Design review of a minibinder against CheW

The target was the chemotaxis protein CheW from Lacrimispora indolis.

Target sequence: MEERMSSTNELQVLVTGVAGNTFGINIAKIQELAWYQDVQRIPHSNPCIEGTVHLRGEAFTVVDLAKYLDLPASKDPEHDLLIIMGFKQMGMAFHVHQADAISRISWETIEKPDSELYGDKDNIVIGIAKADDRVITLIDLEWIMHEIAAVLSAEAQTSETADNYGNSNRESSFIGQVLCCE

Starting binder sequence: MSFEERVARLERKLEYMPKLLPFWLVYKRARRTGSEEDAEKARRMYANMTPELKANLAEIMRVNQ

Predicted complex (target, then binder):
């Protein structure tokens, strides 16, 4: 009987926190971690979109995960973090309130969620795991990324208001720029 | 970069980012405000870092520009 490698039998997740709730993110999908305070804030009609962050010359749209999940805003944003997700010519940074550790979770121990805690956003919940007497909600940030990208694309089509110039800042259509594929 | 290399890099960041945050806050404030007092404080904090912390800071600064 051949032993299987641990990566084939287990999921490795970043254990992260938002408003006192514990989430797990598949580490294979994470490109980078950054401090939240580097965000260039840009007003947007969608309340989940906070602005951009630039990492190694690339711009990433910043998504407020607390707002997306209808959870309270951070009390101390200076200590907050960004989880950087990149996938093909599309990238987003997810604003979270803390990041703790990388944990290994056996696929066999993952339970189906039986709560509608997040309403119509239950589609992002992969499952529930328990580690060190904590409940970890496993969520699919890639699903959220595609949902927000579709919303941003639709808004860019209807919001051609490039004529709205500010004297100190030009904050037009960053959404279209971030979503453009080359 | 391999998956294993990326995981190791992220684990290192999780260990060192909290240790470096106090420096980072002073550094960013100095750059935002032009304060010489904060610039001097950041330089003192940097000088007191171990070589290991300085190496990790350099890596983080390359990413967080």
């Amino acid at each position: 009987m051949e032993e299987r490698m641990s990566s084939t039998n287990e999921l490795q997740v970043l254990v992260t926190g938002v408003a006192g709730n514990t989430f797990g993110i598949n580490i294979a999908k994470i490109q980078e971690l950054a401090w939240y305070q580097d965000v260039q804030r840009i007003p947007h009609s969608n309340p989940c979109i906070e602005g951009t962050v630039h990492l190694r010359g690339e711009a990433f749209t910043v998504v407020d995960l607390a707002k997306y999940l209808d959870l309270p805003a951070s009390k101390d944003p200076e200590h907050d973090l960004l989880i950087i997700m990149g996938f093909k010519q599309m990238g987003m940074a997810f604003h979270v309130h803390q990041a703790d550790a990388i944990s290994r979770i056996s696929w066999e121990t993952i339970e189906k969620p039986d709560s509608e805690l997040y309403g119509d956003k239950d589609n992002i919940v992969i499952g529930i795991a328990k580690a060190d007497d904590r409940v970890i909600t496993l969520i699919d940030l890639e699903w959220i990324m595609h949902e927000i990208a579709a919303v941003l694309s639709a808004e860019a089509q209807t919001s051609e208001t490039a004529d709205n110039y500010g004297n100190s800042n030009r904050e037009s259509s960053f959404i279209g720029q971030v979503l453009c594929c080359e | 970069m391999s998956f294993e290399e990326r995981v190791a890099r992220l684990e290192r960041k999780l260990e060192y980012m909290p240790k470096l945050l106090p420096f980072w806050l002073v550094y960013k404030r100095a750059r935002r405000t032009g304060s010489e007092e904060d610039a001097e404080k950041a330089r003192r904090m940097y000088a007191n870092m171990t070589p290991e912390l300085k190496a990790n800071l350099a890596e983080i600064m390359r990413v967080n520009q």

All structures and binding outcomes described here were predicted by computation, not measured.

The first variant, L21Q in the binder's first helix, was predicted to strengthen binding over the starting design. Leucine had rested against target W35 and H79. Glutamine gave up W35 but stayed against H79 and hydrogen-bonded to its backbone, which a leucine side chain cannot do. That bond may explain the gain, although binder M17 also picked up target L81. Binder R62 came close to the like-charged target R56. This variant became the running best.

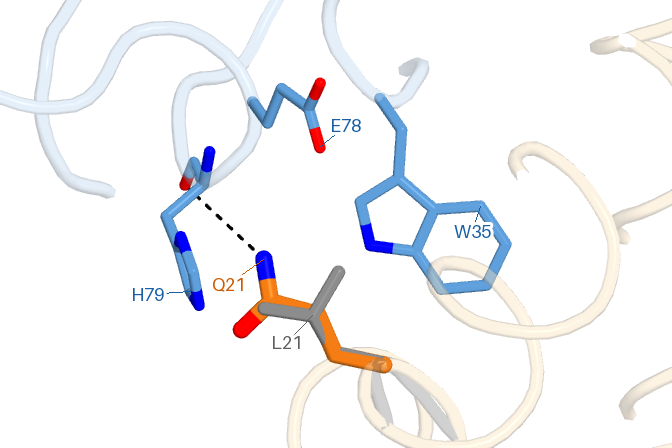
L21Q near target W35, E78 and H79, with the old binder laid onto the new pose, the old side chain in gray, the new one in orange and target residues in blue. Throughout, dashed lines are the polar contacts of just the one model drawn; the discussion ignores those that don't recur across predictions.

R6E with A30F scored far below the running best. Binder R6 had hydrogen-bonded to the backbone of target I27, A28 and I30, while binder A30 had no consistent partner. The variant could not be placed reliably on the target. Glutamate cannot donate hydrogen bonds to backbone carbonyls as arginine does, making R6E the likelier cause, though it was not tested alone.

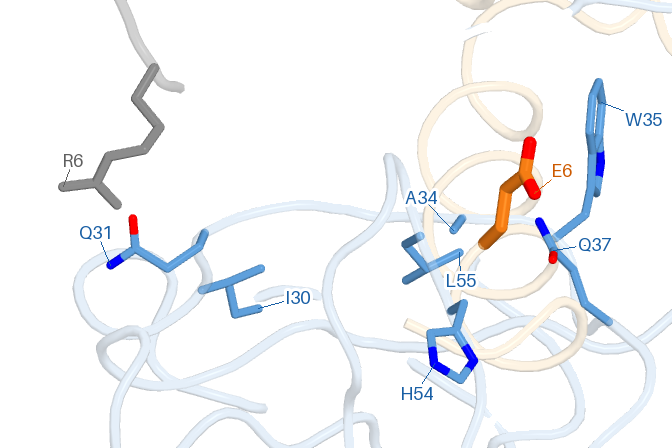
R6E, overlaid on the earlier design's pose, with target I30, Q31, A34, W35, Q37, H54 and L55.

The pair R6L and Y27F was predicted to weaken binding greatly. Again no dependable binding position emerged. Binder Y27 had made no lasting contact, whereas leucine at position 6 removed the groups that bonded to the target backbone. Since neither an acidic nor a hydrophobic replacement fared well, the arginine probably mattered for its reach and hydrogen bonding.

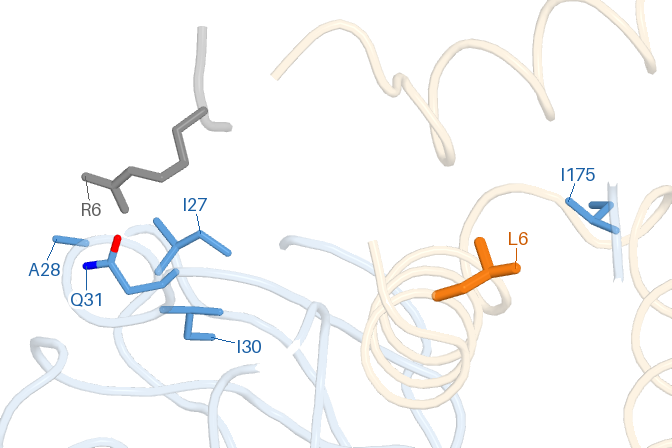
R6L, overlaid on the earlier design's pose, with target I27, A28, I30 and Q31.

A variant combining L14G and L20Y fell far below the running best. Binder L14 had sat in a largely hydrophobic patch formed by the target's L14, L33, A99, A101 and I102, and binder L20 had leaned on target W35. The new complex was too uncertain to read. Glycine would leave that patch uncovered and tends to destabilize helices, but the bulkier tyrosine may also have contributed.

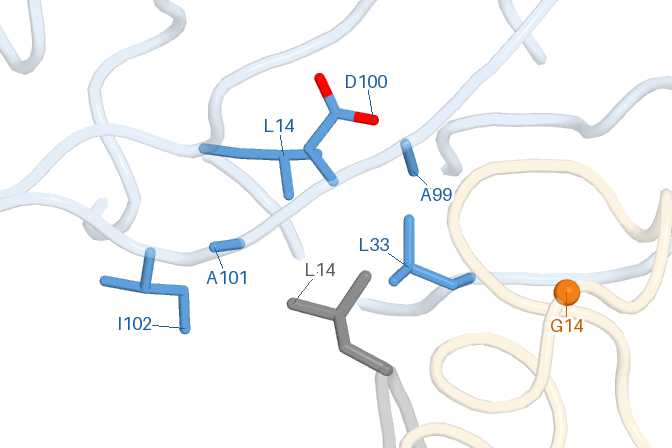
Binder L14G, overlaid on the earlier design's pose, with target L14, L33 and A99 through I102.

Changing L10I and L14M together was predicted to weaken binding. Binder position 10 kept target I27 and L33 but exchanged E32 for I30. Methionine at 14 covered the same patch as leucine and also reached target D100, while binder M17 lost target L81. Touching more of the patch brought no net benefit, perhaps because methionine is more flexible or because branched isoleucine suits a helix less well.

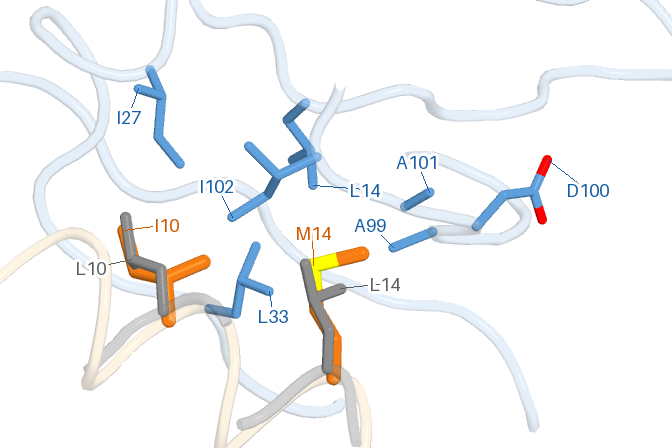
Binder L10I and L14M with target L14, I27, L33 and A99 through I102.

A30S alone scored about level with the running best and was not kept. Neither alanine nor serine at this first-helix position engaged the target consistently. Binder M17 lost target L81 here too, which suggests that this contact counted for little.

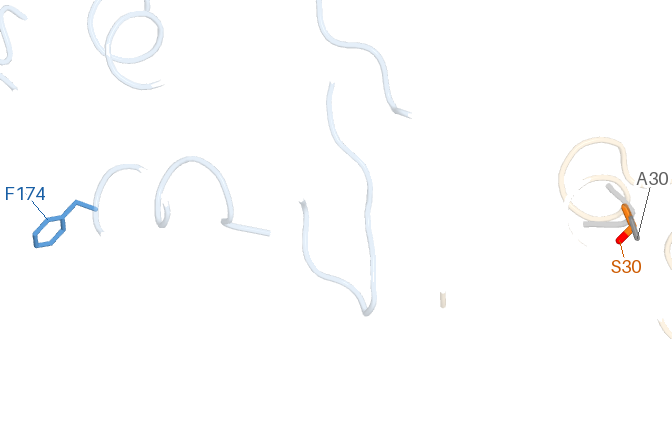
A30S with target F174.

R31E with N64Q scored above the running best. Binder position 31, in the first helix, had no stable target contact before or after. In the third helix, Q64 lay against target A34 and W35 and bonded to the W35 backbone as asparagine had, though a backbone hydrogen bond to target Q37 disappeared. Nearby, binder V63 gained a backbone-to-backbone hydrogen bond with target R56, and binder R62 no longer sat close to that positive residue, while M17 let go of target L81. The longer glutamine may have let the helix end settle better, but neither change was isolated. Both were carried forward alongside L21Q.

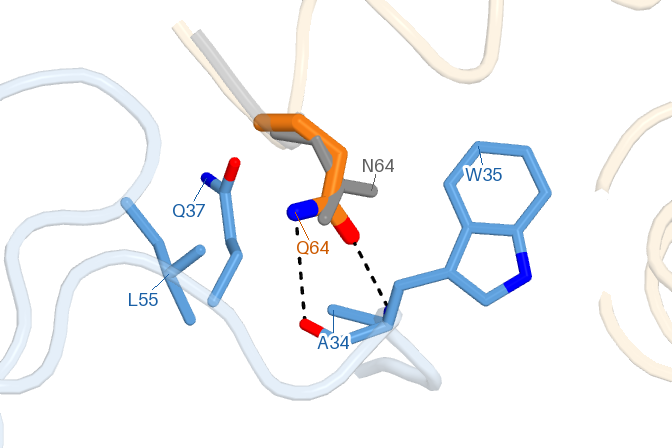
N64Q with target A34, W35, Q37 and L55.

M17N and L25I together were predicted to weaken binding sharply. In the first helix, binder M17 had spanned target L33, A34 and W35, and L25 had touched target E78 and H79. The variant gave no trustworthy arrangement. Short, polar asparagine is probably a poor substitute for methionine along this hydrophobic strand, although the isoleucine could share responsibility.

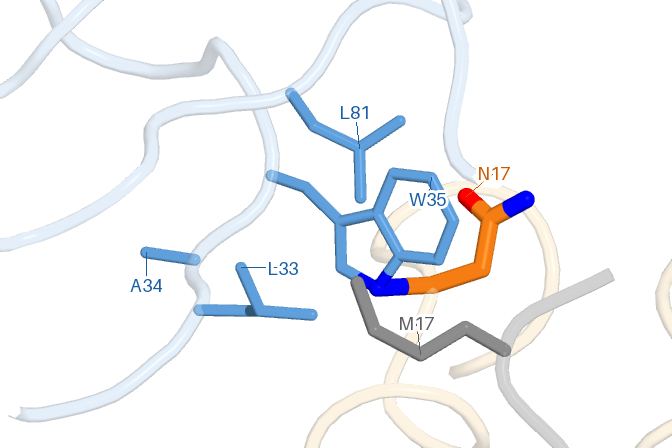
M17N with target L33, A34, W35 and L81.

W24F left predicted binding essentially unchanged. Tryptophan at this first-helix position had lain against target W35, and phenylalanine kept that contact while also meeting target Q37. A smaller aromatic ring therefore seemed sufficient, but the running best retained W24.

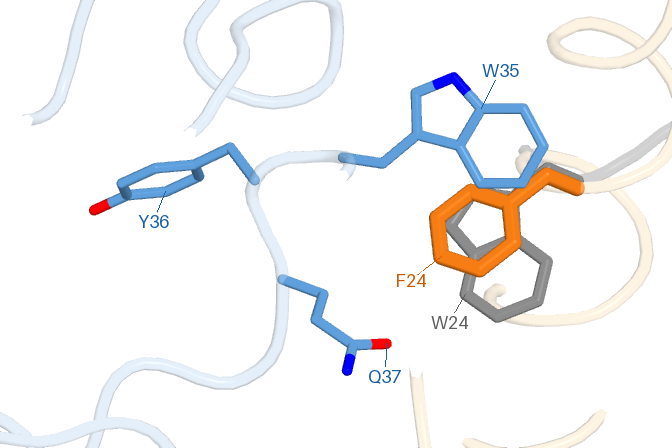
W24F with target W35, Y36 and Q37.

K13R, paired with the reversion Q21L, was predicted to strengthen binding. Binder R13 preserved lysine's salt bridge with target E32 and lay against target L33 instead of hydrogen-bonding to its backbone. L21 touched target W35 and H79, as glutamine did in the running best, but lacked the bond to H79. Binder E11 also lost target I102. Arginine's broader charged group may fit this strand better, and since glutamine had earlier outscored leucine, K13R is the more plausible source of the gain, though this was not tested separately. Both changes entered the running best.

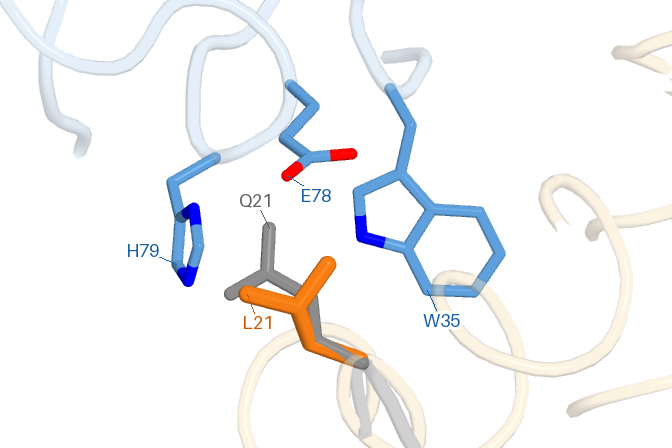
Q21L with target W35, E78 and H79.

The combination of M17Q and K28R scored far below the new running best. Binder R28 maintained lysine's salt bridge with target D38. Q17 hydrogen-bonded to target W35 and touched L81, but lost methionine's contacts with target L33 and A34. Other contacts shifted as well: binder L10 and E11 reached target I102, while R6 no longer lay against target Q31. A new hydrogen bond apparently could not replace hydrophobic coverage of the strand, though an effect of K28R cannot be excluded.

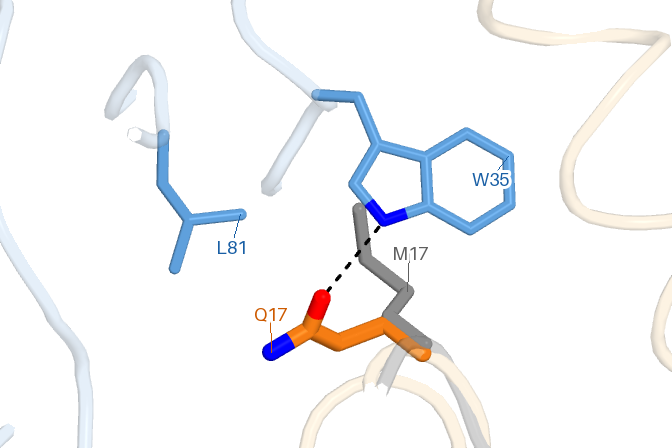
M17Q with target W35 and L81, the old binder superimposed on the new pose.

L21Q with R62E scored about the same as the running best, and neither change was adopted. Binder Q21 again traded contact with target W35 for a hydrogen bond to the H79 backbone. Position 62, in the third helix, only grazed target R56 with either charge, so no salt bridge formed. Binder R13 also came near the like-charged target R56. Leucine and glutamine both seemed workable at 21, with the balance perhaps depending on the surrounding sequence.

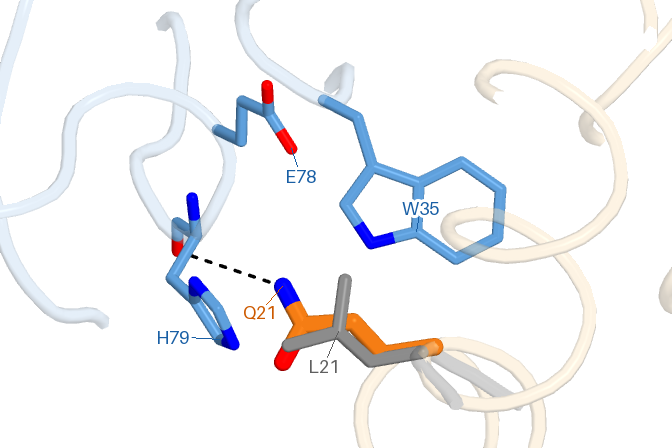
L21Q with target W35, E78 and H79.

E31K and R32K made no appreciable difference to predicted binding and were not retained. Binder E31 had been sitting near the like-charged target D38, whereas K31 had no regular partner. Position 32 went from brushing target E78 to brushing D38. The salt bridge from binder K28 to target D38 was lost, and binder Q64 no longer rested on target Q37. Relief of repulsion may have offset those losses, or these peripheral charges may simply matter little.

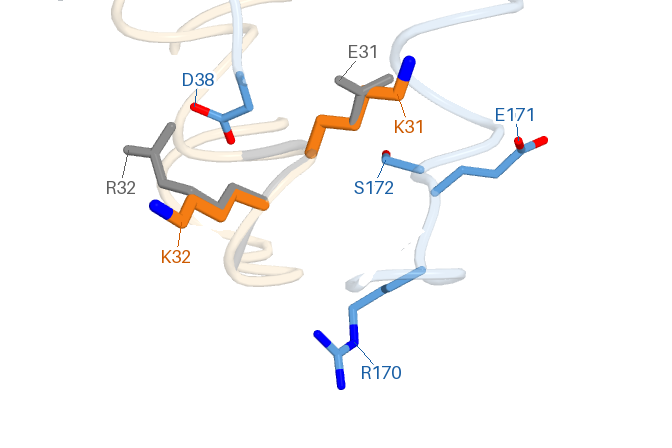
E31K and R32K with target D38, R170, E171 and S172, the old binder superimposed on the new pose.

With M17V and V63Y, the design scored far below the running best. Binder V17 stayed against target W35 and made a backbone hydrogen bond to it, but no longer reached L33 or A34. Y63 kept valine's contacts and spread onto target L55, R56 and I84, while binder Q64 and Q65 lost backbone hydrogen bonds to target Q37 and G57, respectively. Both the shorter side chain at 17 and a disturbed binder tail could have contributed.

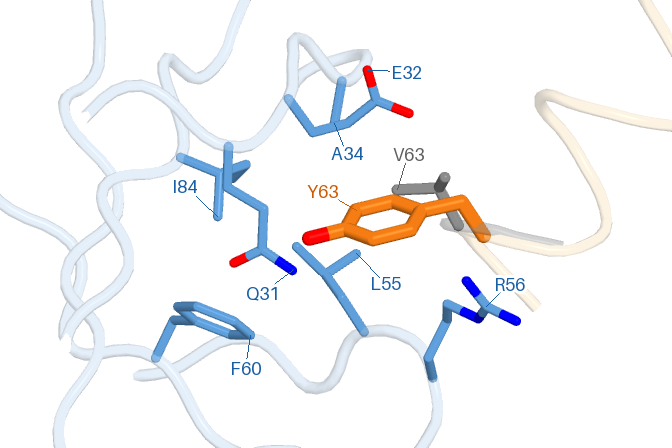
V63Y with target Q31, E32, A34, L55, R56, F60 and I84.

R13D with L21I was predicted to weaken binding greatly. Binder D13 lost the salt bridge to target E32 and only skimmed L33, while I21 kept leucine's contacts with target W35 and H79. Binder R9 also lost its hydrogen bond to the target Q31 backbone. Placing a short, negative side chain opposite an acidic residue was probably the main cost, though the changes were not separated.

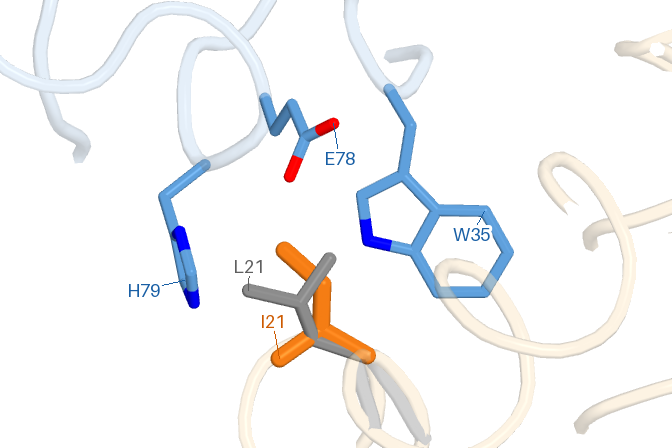
L21I with target W35, E78 and H79, the old binder superimposed on the new pose.

W24V with V63Y scored below the running best. Binder V24 still touched target W35 but fell short of Q37. Y63 added contact with target R56, and neighboring Q64 gained target L55 while no longer resting on W35 or making its backbone bond to Q37. That bond vanished in both V63Y variants, suggesting that the large ring displaced the helix end, although losing the aromatic ring at 24 may also have mattered.

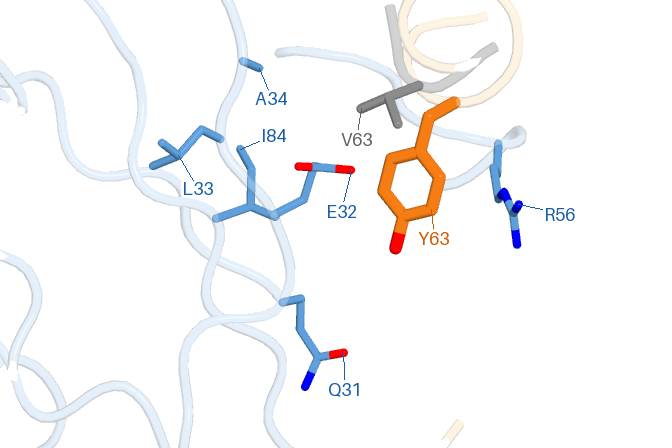
V63Y with target Q31, E32, L33, A34, R56 and I84.

The best design overall carried K13R, R31E and N64Q, with position 21 back at leucine. It scored far above the starting design, and its interface was predicted with confidence.

Final binder sequence: MSFEERVARLERRLEYMPKLLPFWLVYKRAERTGSEEDAEKARRMYANMTPELKANLAEIMRVQQ

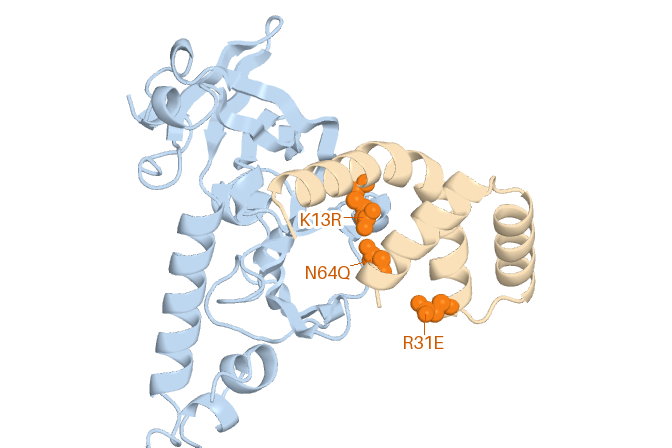
The final complex, with the target in pale blue, the binder in pale orange and side chains that differ from the start as orange spheres.

The predictions favored a binder helix laid along target residues I27 to W35, with arginine at 6 to bond to the target backbone and a long, positive side chain at 13 to pair with target E32. They favored leucines at 10 and 14, the latter covering the patch around target L33 and I102, and methionine at 17 across target L33 to W35. Near target W35 and H79, leucine or glutamine served at 21, and tryptophan or phenylalanine at 24. In the third helix, compact valine at 63 and glutamine at 64 accompanied hydrogen bonds to target W35, Q37 and R56. The changes to avoid, all inferred from paired variants, were replacing the arginine at 6, an acid at 13, glycine at 14, a short or polar residue at 17, and a bulky ring at 63.